# Editing a minibinder against a DUF6221 family protein

The binder covers a mostly helical surface of a DUF6221 family protein from Actinomycetes. Small and aliphatic side chains line the middle of this surface, with an aromatic patch to one side and charged residues around the rim.

Target sequence: MTDALVAFLKARCDELQAQQEDPFTAWHSPDCEAVPDNWGRETGACNCGVPARTLREVEAKRRILRAHEKWCEGRCEAKHPEGGFDAAHYWSIKALAAVYADHPDYLPEWRP

Starting binder, 74 residues: MDEDMDEEEKKILRKMRESMEEWAEDFGIVLSTLRSNPNDDGKLDKIESFFYEAYLGFIKGIKEFEEKKKKKKK

Modelled complex:
Amino acid sequence: MTDALVAFLKARCDELQAQQEDPFTAWHSPDCEAVPDNWGRETGACNCGVPARTLREVEAKRRILRAHEKWCEGRCEAKHPEGGFDAAHYWSIKALAAVYADHPDYLPEWRP
Amino acid sequence: MDEDMDEEEKKILRKMRESMEEWAEDFGIVLSTLRSNPNDDGKLDKIESFFYEAYLGFIKGIKEFEEKKKKKKK
Repeated sequence: MTDALVAFLKARCDELQAQQEDPFTAWHSPDCEAVPDNWGRETGACNCGVPARTLREVEAKRRILRAHEKWCEGRCEAKHPEGGFDAAHYWSIKALAAVYADHPDYLPEWRP
Repeated sequence: MDEDMDEEEKKILRKMRESMEEWAEDFGIVLSTLRSNPNDDGKLDKIESFFYEAYLGFIKGIKEFEEKKKKKKK
């Protein structure tokens, strides 16, 4: 029943991971040695930690998705977390999806 | 241990508490990353509100499970 929302979030996690594992698309602080300066100087190894922190975020999101799948088993739909323990897990993945509300595949019914 | 619940029910209750604690750590990591991104036009405040609502929902759900099982046995 929540399969589309879970699939959407899994796709977002996969995309973010791939982005951070690709040195040409990974996010960095502006002063990171992996970012070319305005004079096109050679890049070095990343020293900002942003890709590593972002990958930790991806894993955290995946753990939250797995917990929802475990407790709800695809059967819970809650409008609010007050619907119990399973509903709180479902509500929390709706909260995660809210970051992606501008994504073209986002569905308005997922709004918390 | 708690004599009002059998061992299977106690095991489920421990798993619920562990899941909530793990959830809180994981959602905290997500929030921390959002805080480091200056391009979130008010999304951080909304997500933080959802975190607290979900946390209260977990606590309420655990309490309801515990009370229901104790009441059923009595």

The binder lays two helices on the target. On helix 1, Ser19 hydrogen-bonds to target Trp71 and His89, Trp23 and Phe27 cover target Ile64 and Ser92, and Asp26 forms a salt bridge with target Arg63. On helix 2, Ile47 meets target Val99, Phe50 meets target Trp91, and Phe58 and Ile62 rest against target Phe85.

All structures and outcomes here are computed, and none has been measured. Each trial is compared with the parent, the best design up to that point.

## Trial 1: D26R and F27Y

D26R with F27Y scores far below the parent. Binder residue 26 loses its salt bridge and puts a positive charge beside target Arg63, which probably repels it. Binder Tyr27 keeps target Ile64 and Leu96 but loses Ser92 and Ala95, so both edits may contribute.

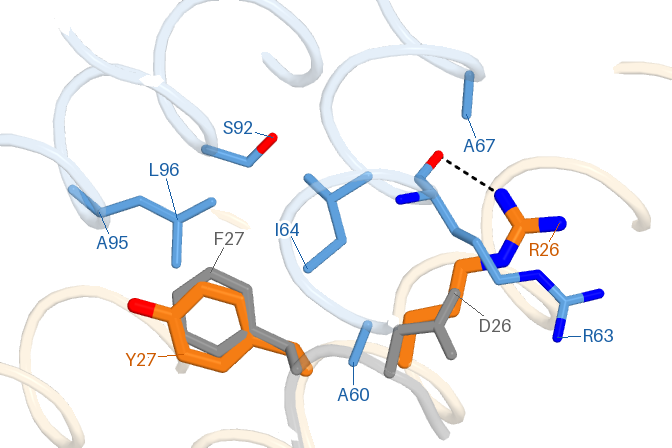
D26R and F27Y, with old side chains gray, new ones orange, and target residues including Arg63, Ile64 and Leu96 blue. Throughout, dashed lines are the polar contacts of just the one model drawn; the text counts only contacts that most of the models share.

## Trial 2: S19M and F58Y

With S19M and F58Y, the design scores below the parent. Binder Met19 touches target Ala67, Trp71 and Phe85 but gives up both serine hydrogen bonds. Binder Tyr58 keeps its packing and adds a hydrogen bond to target His89, apparently without making up the loss.

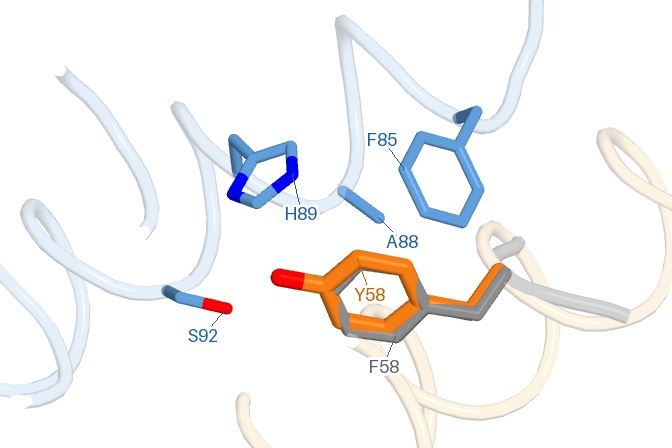
F58Y beside target Phe85, Ala88 and His89.

## Trial 3: S19R and F58H

S19R and F58H put the design far below the parent. Binder Arg19 loses the serine's hydrogen bonds and brings charge against target Ala67, Trp71 and Phe85, probably a poor match for that nonpolar patch. Binder His58 hydrogen-bonds to target His89, while binder Phe27, Leu34 and Phe50 lose some packing.

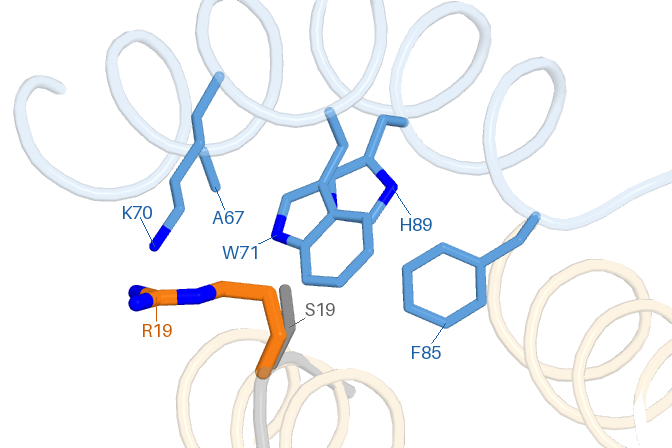
S19R among target Ala67, Lys70, Trp71 and Phe85.

## Trial 4: M5L and G57M

M5L plus G57M scores about level with the parent, and neither is kept. Binder loop residue 5 has no lasting contact in either form. Binder Met57 reaches target Ala87, Ala88 and Trp91 where glycine only grazed the surface, but binder Phe27 loses target Ser92. The added packing brings no net gain.

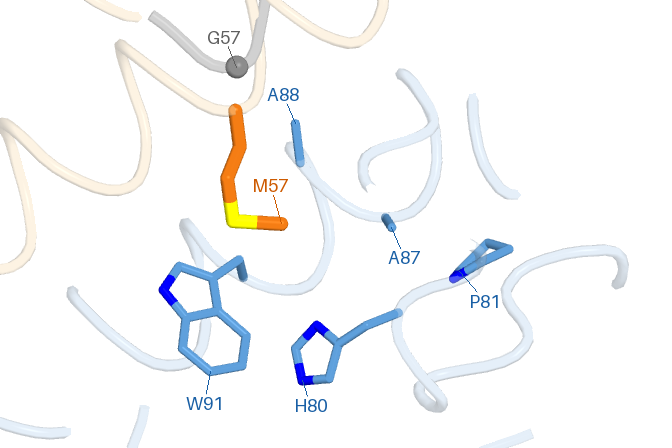
G57M near target Ala87, Ala88 and Trp91.

## Trial 5: D26E and L34R

The D26E and L34R variant scores far below the parent. It cannot be placed reliably on the target, so there are no new contacts to interpret. Glutamate may be too long for the original pairing with target Arg63, or binder Arg34 may spoil a nonpolar contact with target Val99.

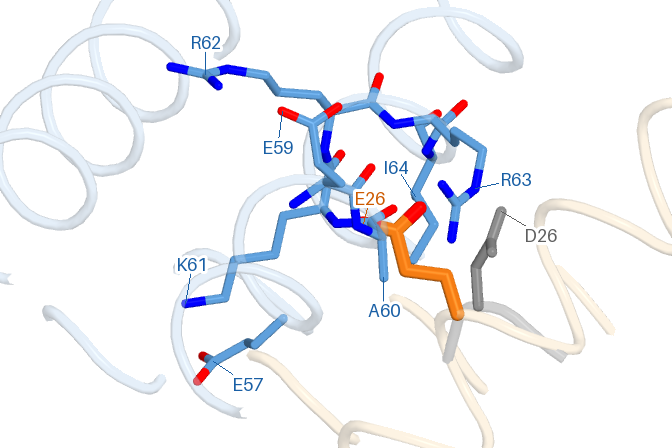
D26E laid onto the parent's pose, near target Ala60, Arg63 and Ile64.

## Trial 6: N37R and E53R

Together, N37R and E53R score above the parent, and both are carried forward. Neither old side chain engaged the target much. Now Arg37, in the binder's loop, lies against target Trp27 and forms a salt bridge with Glu57. Binder Arg53 similarly touches target Pro81 and pairs with Glu82. Long, positive side chains appear to extend the interface to these acidic rim residues.

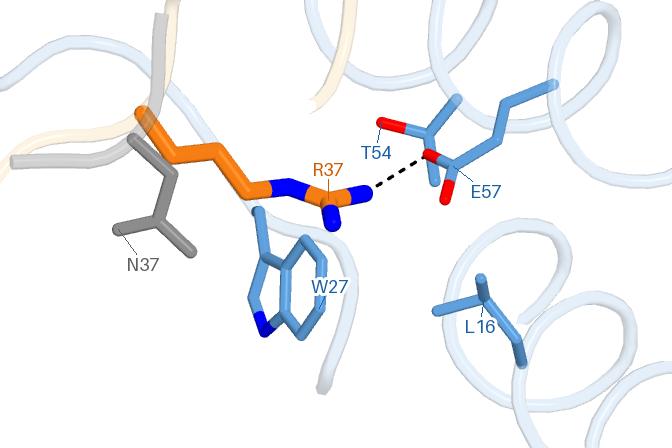
N37R with target Trp27 and Glu57.

## Trial 7: S19Q and K60Y

S19Q combined with K60Y scores below the new parent. Binder Gln19 stays against target Trp71 and Phe85 but, although polar, reproduces neither serine hydrogen bond. That is the likelier cause, since binder Lys60 only brushed target Glu82 and the tyrosine finds no stable partner.

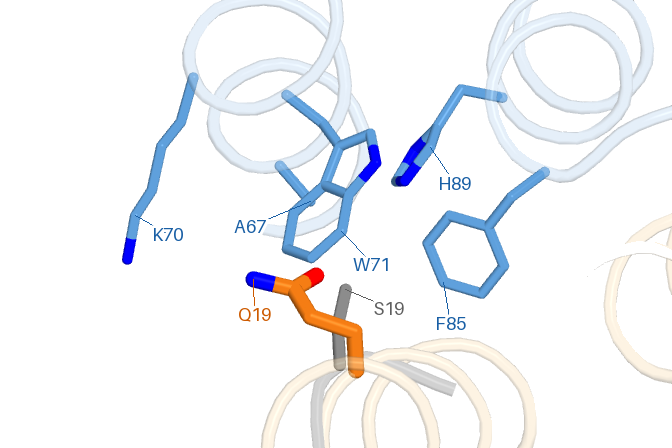
S19Q beside target Trp71, Phe85 and His89.

## Trial 8: D26N and R37Y

D26N and R37Y leave the design below the parent. Binder Asn26 keeps its packing but loses the salt bridge to target Arg63. Binder Tyr37 loses target Trp27 and hardly reaches Glu57. Either missing charge pair could account for the drop.

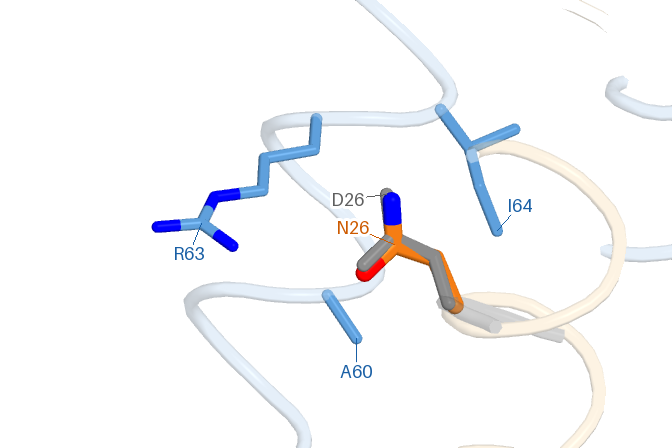
D26N against target Ala60, Arg63 and Ile64.

## Trial 9: F50V and F58N

With F50V and F58N, the design scores about the same as the parent, which stays. Binder Val50 holds target Trp91 and Ala95 but not Pro112. Binder Asn58 still touches target Phe85 and hydrogen-bonds to His89, while binder Gly57 gains a backbone hydrogen bond with target Phe85. These polar contacts may offset the lost packing; neither binder ring seems essential.

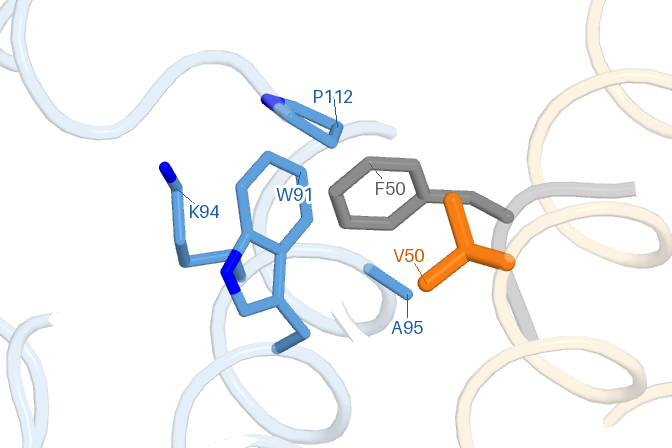
F50V near target Trp91, Ala95 and Pro112.

## Trial 10: D26P and L34F

D26P with L34F falls far below the parent. Binder Pro26 keeps its neighbours but loses the salt bridge, and binder Phe34 still meets target Val99. Proline lacks the backbone hydrogen a helix needs and may distort helix 1. Consistent with this, binder Ser19 loses its hydrogen bond to target Trp71, and binder Glu22 and Glu25 now pair with target Lys70 and Arg63.

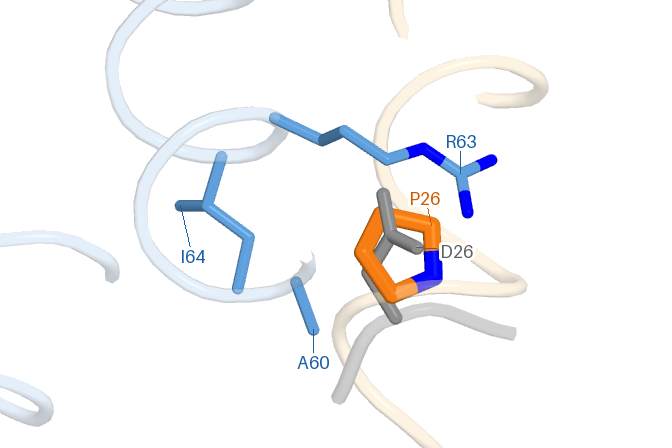
D26P beside target Ala60, Arg63 and Ile64.

## Trial 11: M16F and D26M

Pairing M16F with D26M scores far below the parent. No dependable model of the complex emerges, so the cause is uncertain. A rigid ring may fit target Trp71 and Phe85 less well than binder Met16 does, and binder Met26 offers no polar partner for target Arg63.

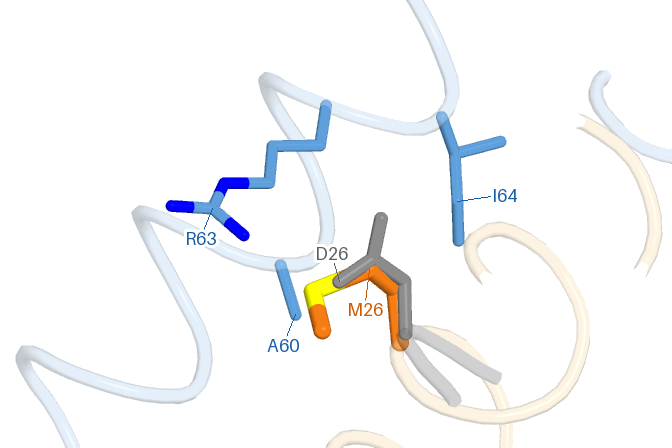
D26M with target Ala60, Arg63 and Ile64.

## Trial 12: F50W and A54H

The design carrying F50W and A54H scores below the parent. Binder Trp50 trades target Trp91 for Ala98. Binder His54 contacts target Ser92 and Trp91, hydrogen-bonding to the latter's backbone, where alanine made little contact. Two enlarged side chains a turn apart may crowd the interface, though the contacts do not establish this.

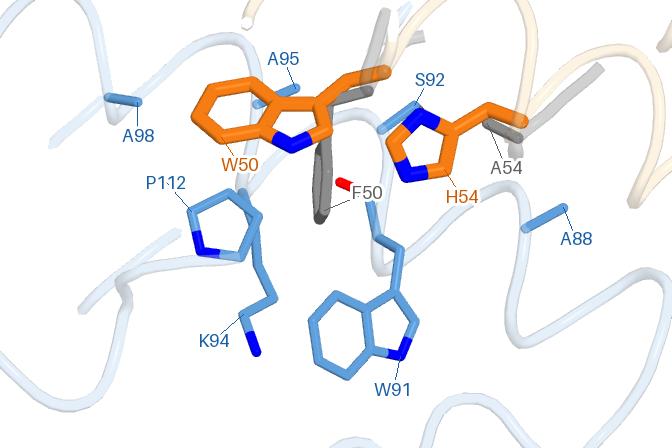
F50W and A54H around target Trp91, Ser92, Ala95 and Ala98.

## Trial 13: D26N and F58M

D26N with F58M scores above the parent and replaces it. Binder Asn26 stays on target Ala60, Arg63 and Ile64 without the salt bridge, and binder Met58 covers target Phe85, Ala88 and His89 as the ring did. Binder Phe50 gains a backbone hydrogen bond to target Trp91, while binder Ser19 loses its bond to target His89.

Flexible methionine may let helix 2 settle better, but neither edit is isolated. Since Asn26 is tolerated here, R37Y becomes the likelier cause of the drop in trial 8.

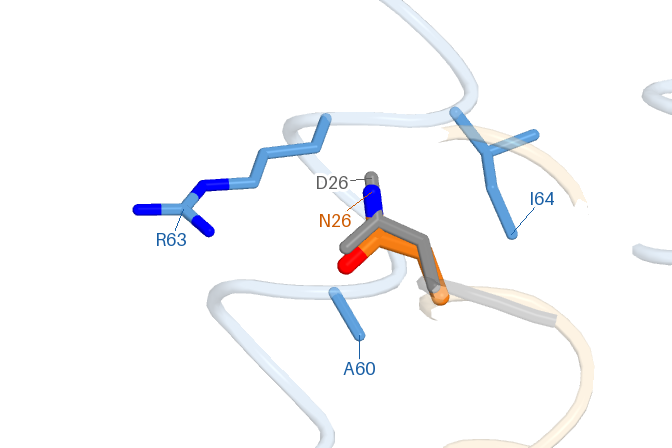
D26N next to target Ala60, Arg63 and Ile64.

## Trial 14: V30I and T33N

V30I and T33N score roughly even with the parent and are not kept. Binder Ile30 touches target Ala60 and Lys61 just as valine does. Binder Asn33 keeps target Glu57 and adds a hydrogen bond to the backbone of target Arg53, which may merely replace bonds to water.

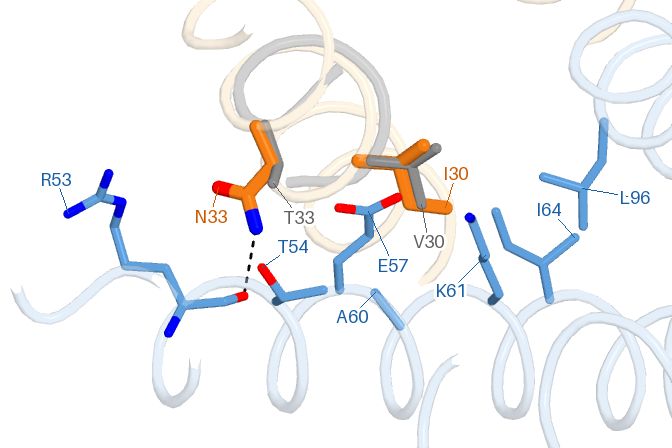
V30I and T33N along target Arg53, Glu57, Ala60 and Lys61.

## Trial 15: G57M and K68R

G57M with K68R scores on a par with the parent, which stands. Binder Met57 again reaches target Ala87, Ala88 and Trp91, and binder residue 68 makes no lasting contact either way. As in trial 4, filling this space appears tolerated but unrewarded.

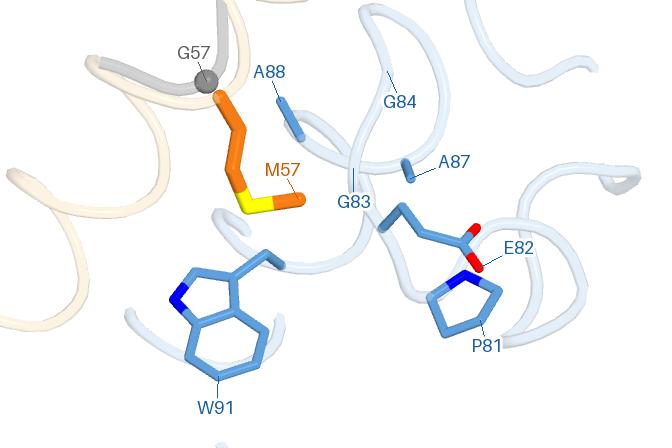
G57M beside target Pro81, Ala87, Ala88 and Trp91.

## Trial 16: I47H and A54V

I47H and A54V take the design below the parent. Binder His47 puts a polar ring on target Ala98 and Val99, which probably suit isoleucine better, and binder Lys43 loses its packing and hydrogen bond with target Val99. Binder Val54 extends from target Ser92 to Ala88 and Trp91, so added bulk may also matter.

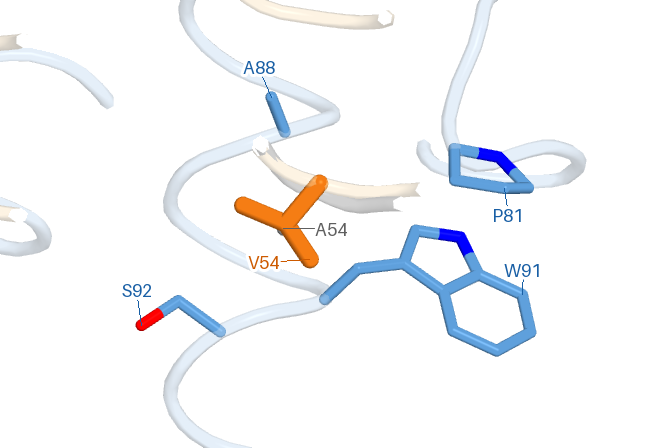
A54V among target Ala88, Trp91 and Ser92.

## Trial 17: I47H and G57M

The I47H and G57M variant scores below the parent. Binder His47 keeps the same neighbours, binder Met57 meets target Ala88 and Trp91, and binder Lys43 again leaves target Val99. Because both earlier G57M variants score level with their parents, I47H is the probable cause.

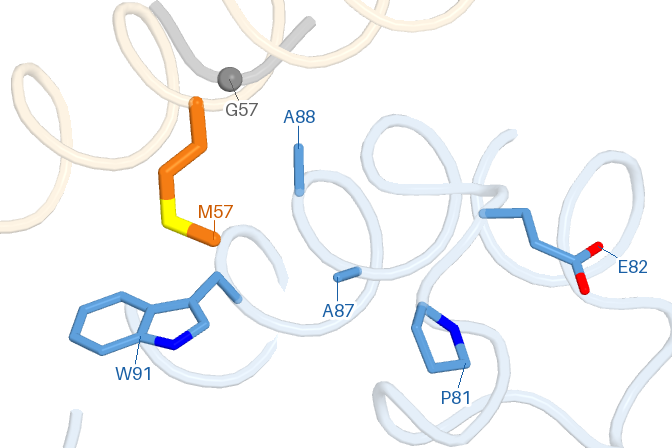
G57M near target Ala88 and Trp91.

## Trial 18: R37L and R53E

R37L with R53E scores below the parent. Binder Leu37 loses target Trp27 and Glu57, while binder Glu53 cannot pair with target Glu82 and only skims Pro81 and Trp91. Binder Lys43 also loses target Val99. The result supports the value of the arginine pair without separating its members.

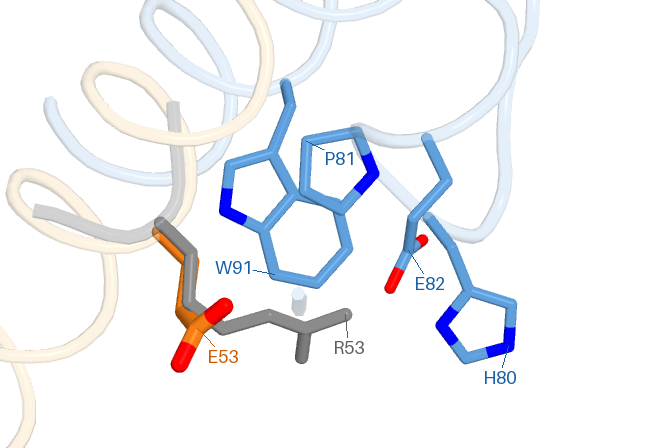
R53E with target Pro81, Glu82 and Trp91.

## The design with D26N, N37R, E53R and F58M

The best design comes from trial 13. It scores above the starting binder, and its interface is predicted with confidence.

Final sequence: MDEDMDEEEKKILRKMRESMEEWAENFGIVLSTLRSRPNDDGKLDKIESFFYRAYLGMIKGIKEFEEKKKKKKK

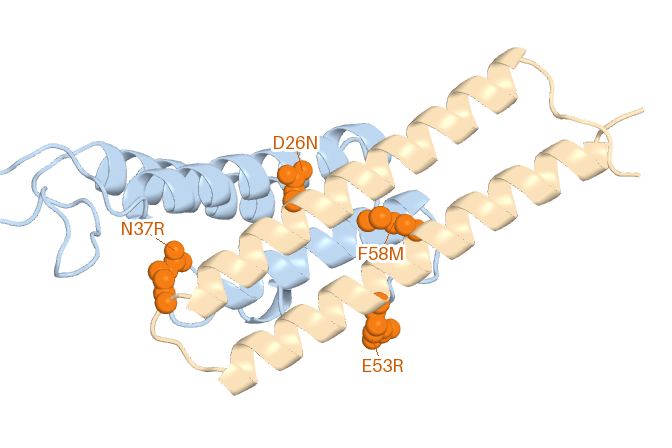
The final complex, with the target pale blue, the binder pale orange and the side chains changed by D26N, N37R, E53R and F58M as orange spheres.

## What the target wants from a binder

The predictions favor a nonpolar core. Binder Met16, Met58 and Ile62 gather around target Phe85, binder Trp23 covers target Ile64 and Ser92, and binder Leu34, Ile47, Phe50 and Phe51 cover the target helix from Ala95 to Val99. Binder position 47 appears to prefer an aliphatic side chain, while position 58 need not be aromatic.

At the rim, the predictions favor binder arginines at 37 and 53, opposite target Glu57 and Glu82. On helix 1 they favor short polar side chains: serine at 19 to hydrogen-bond with target Trp71, and asparagine or aspartate at 26 beside target Arg63.

Since edits come in pairs, the changes to avoid in the binder are inferred. They are long side chains at 19; arginine, glutamate, methionine or proline at 26; histidine at 47; extra bulk at 54; and removal of the rim arginines. Extra contacts from binder positions 33 and 57 bring no predicted benefit.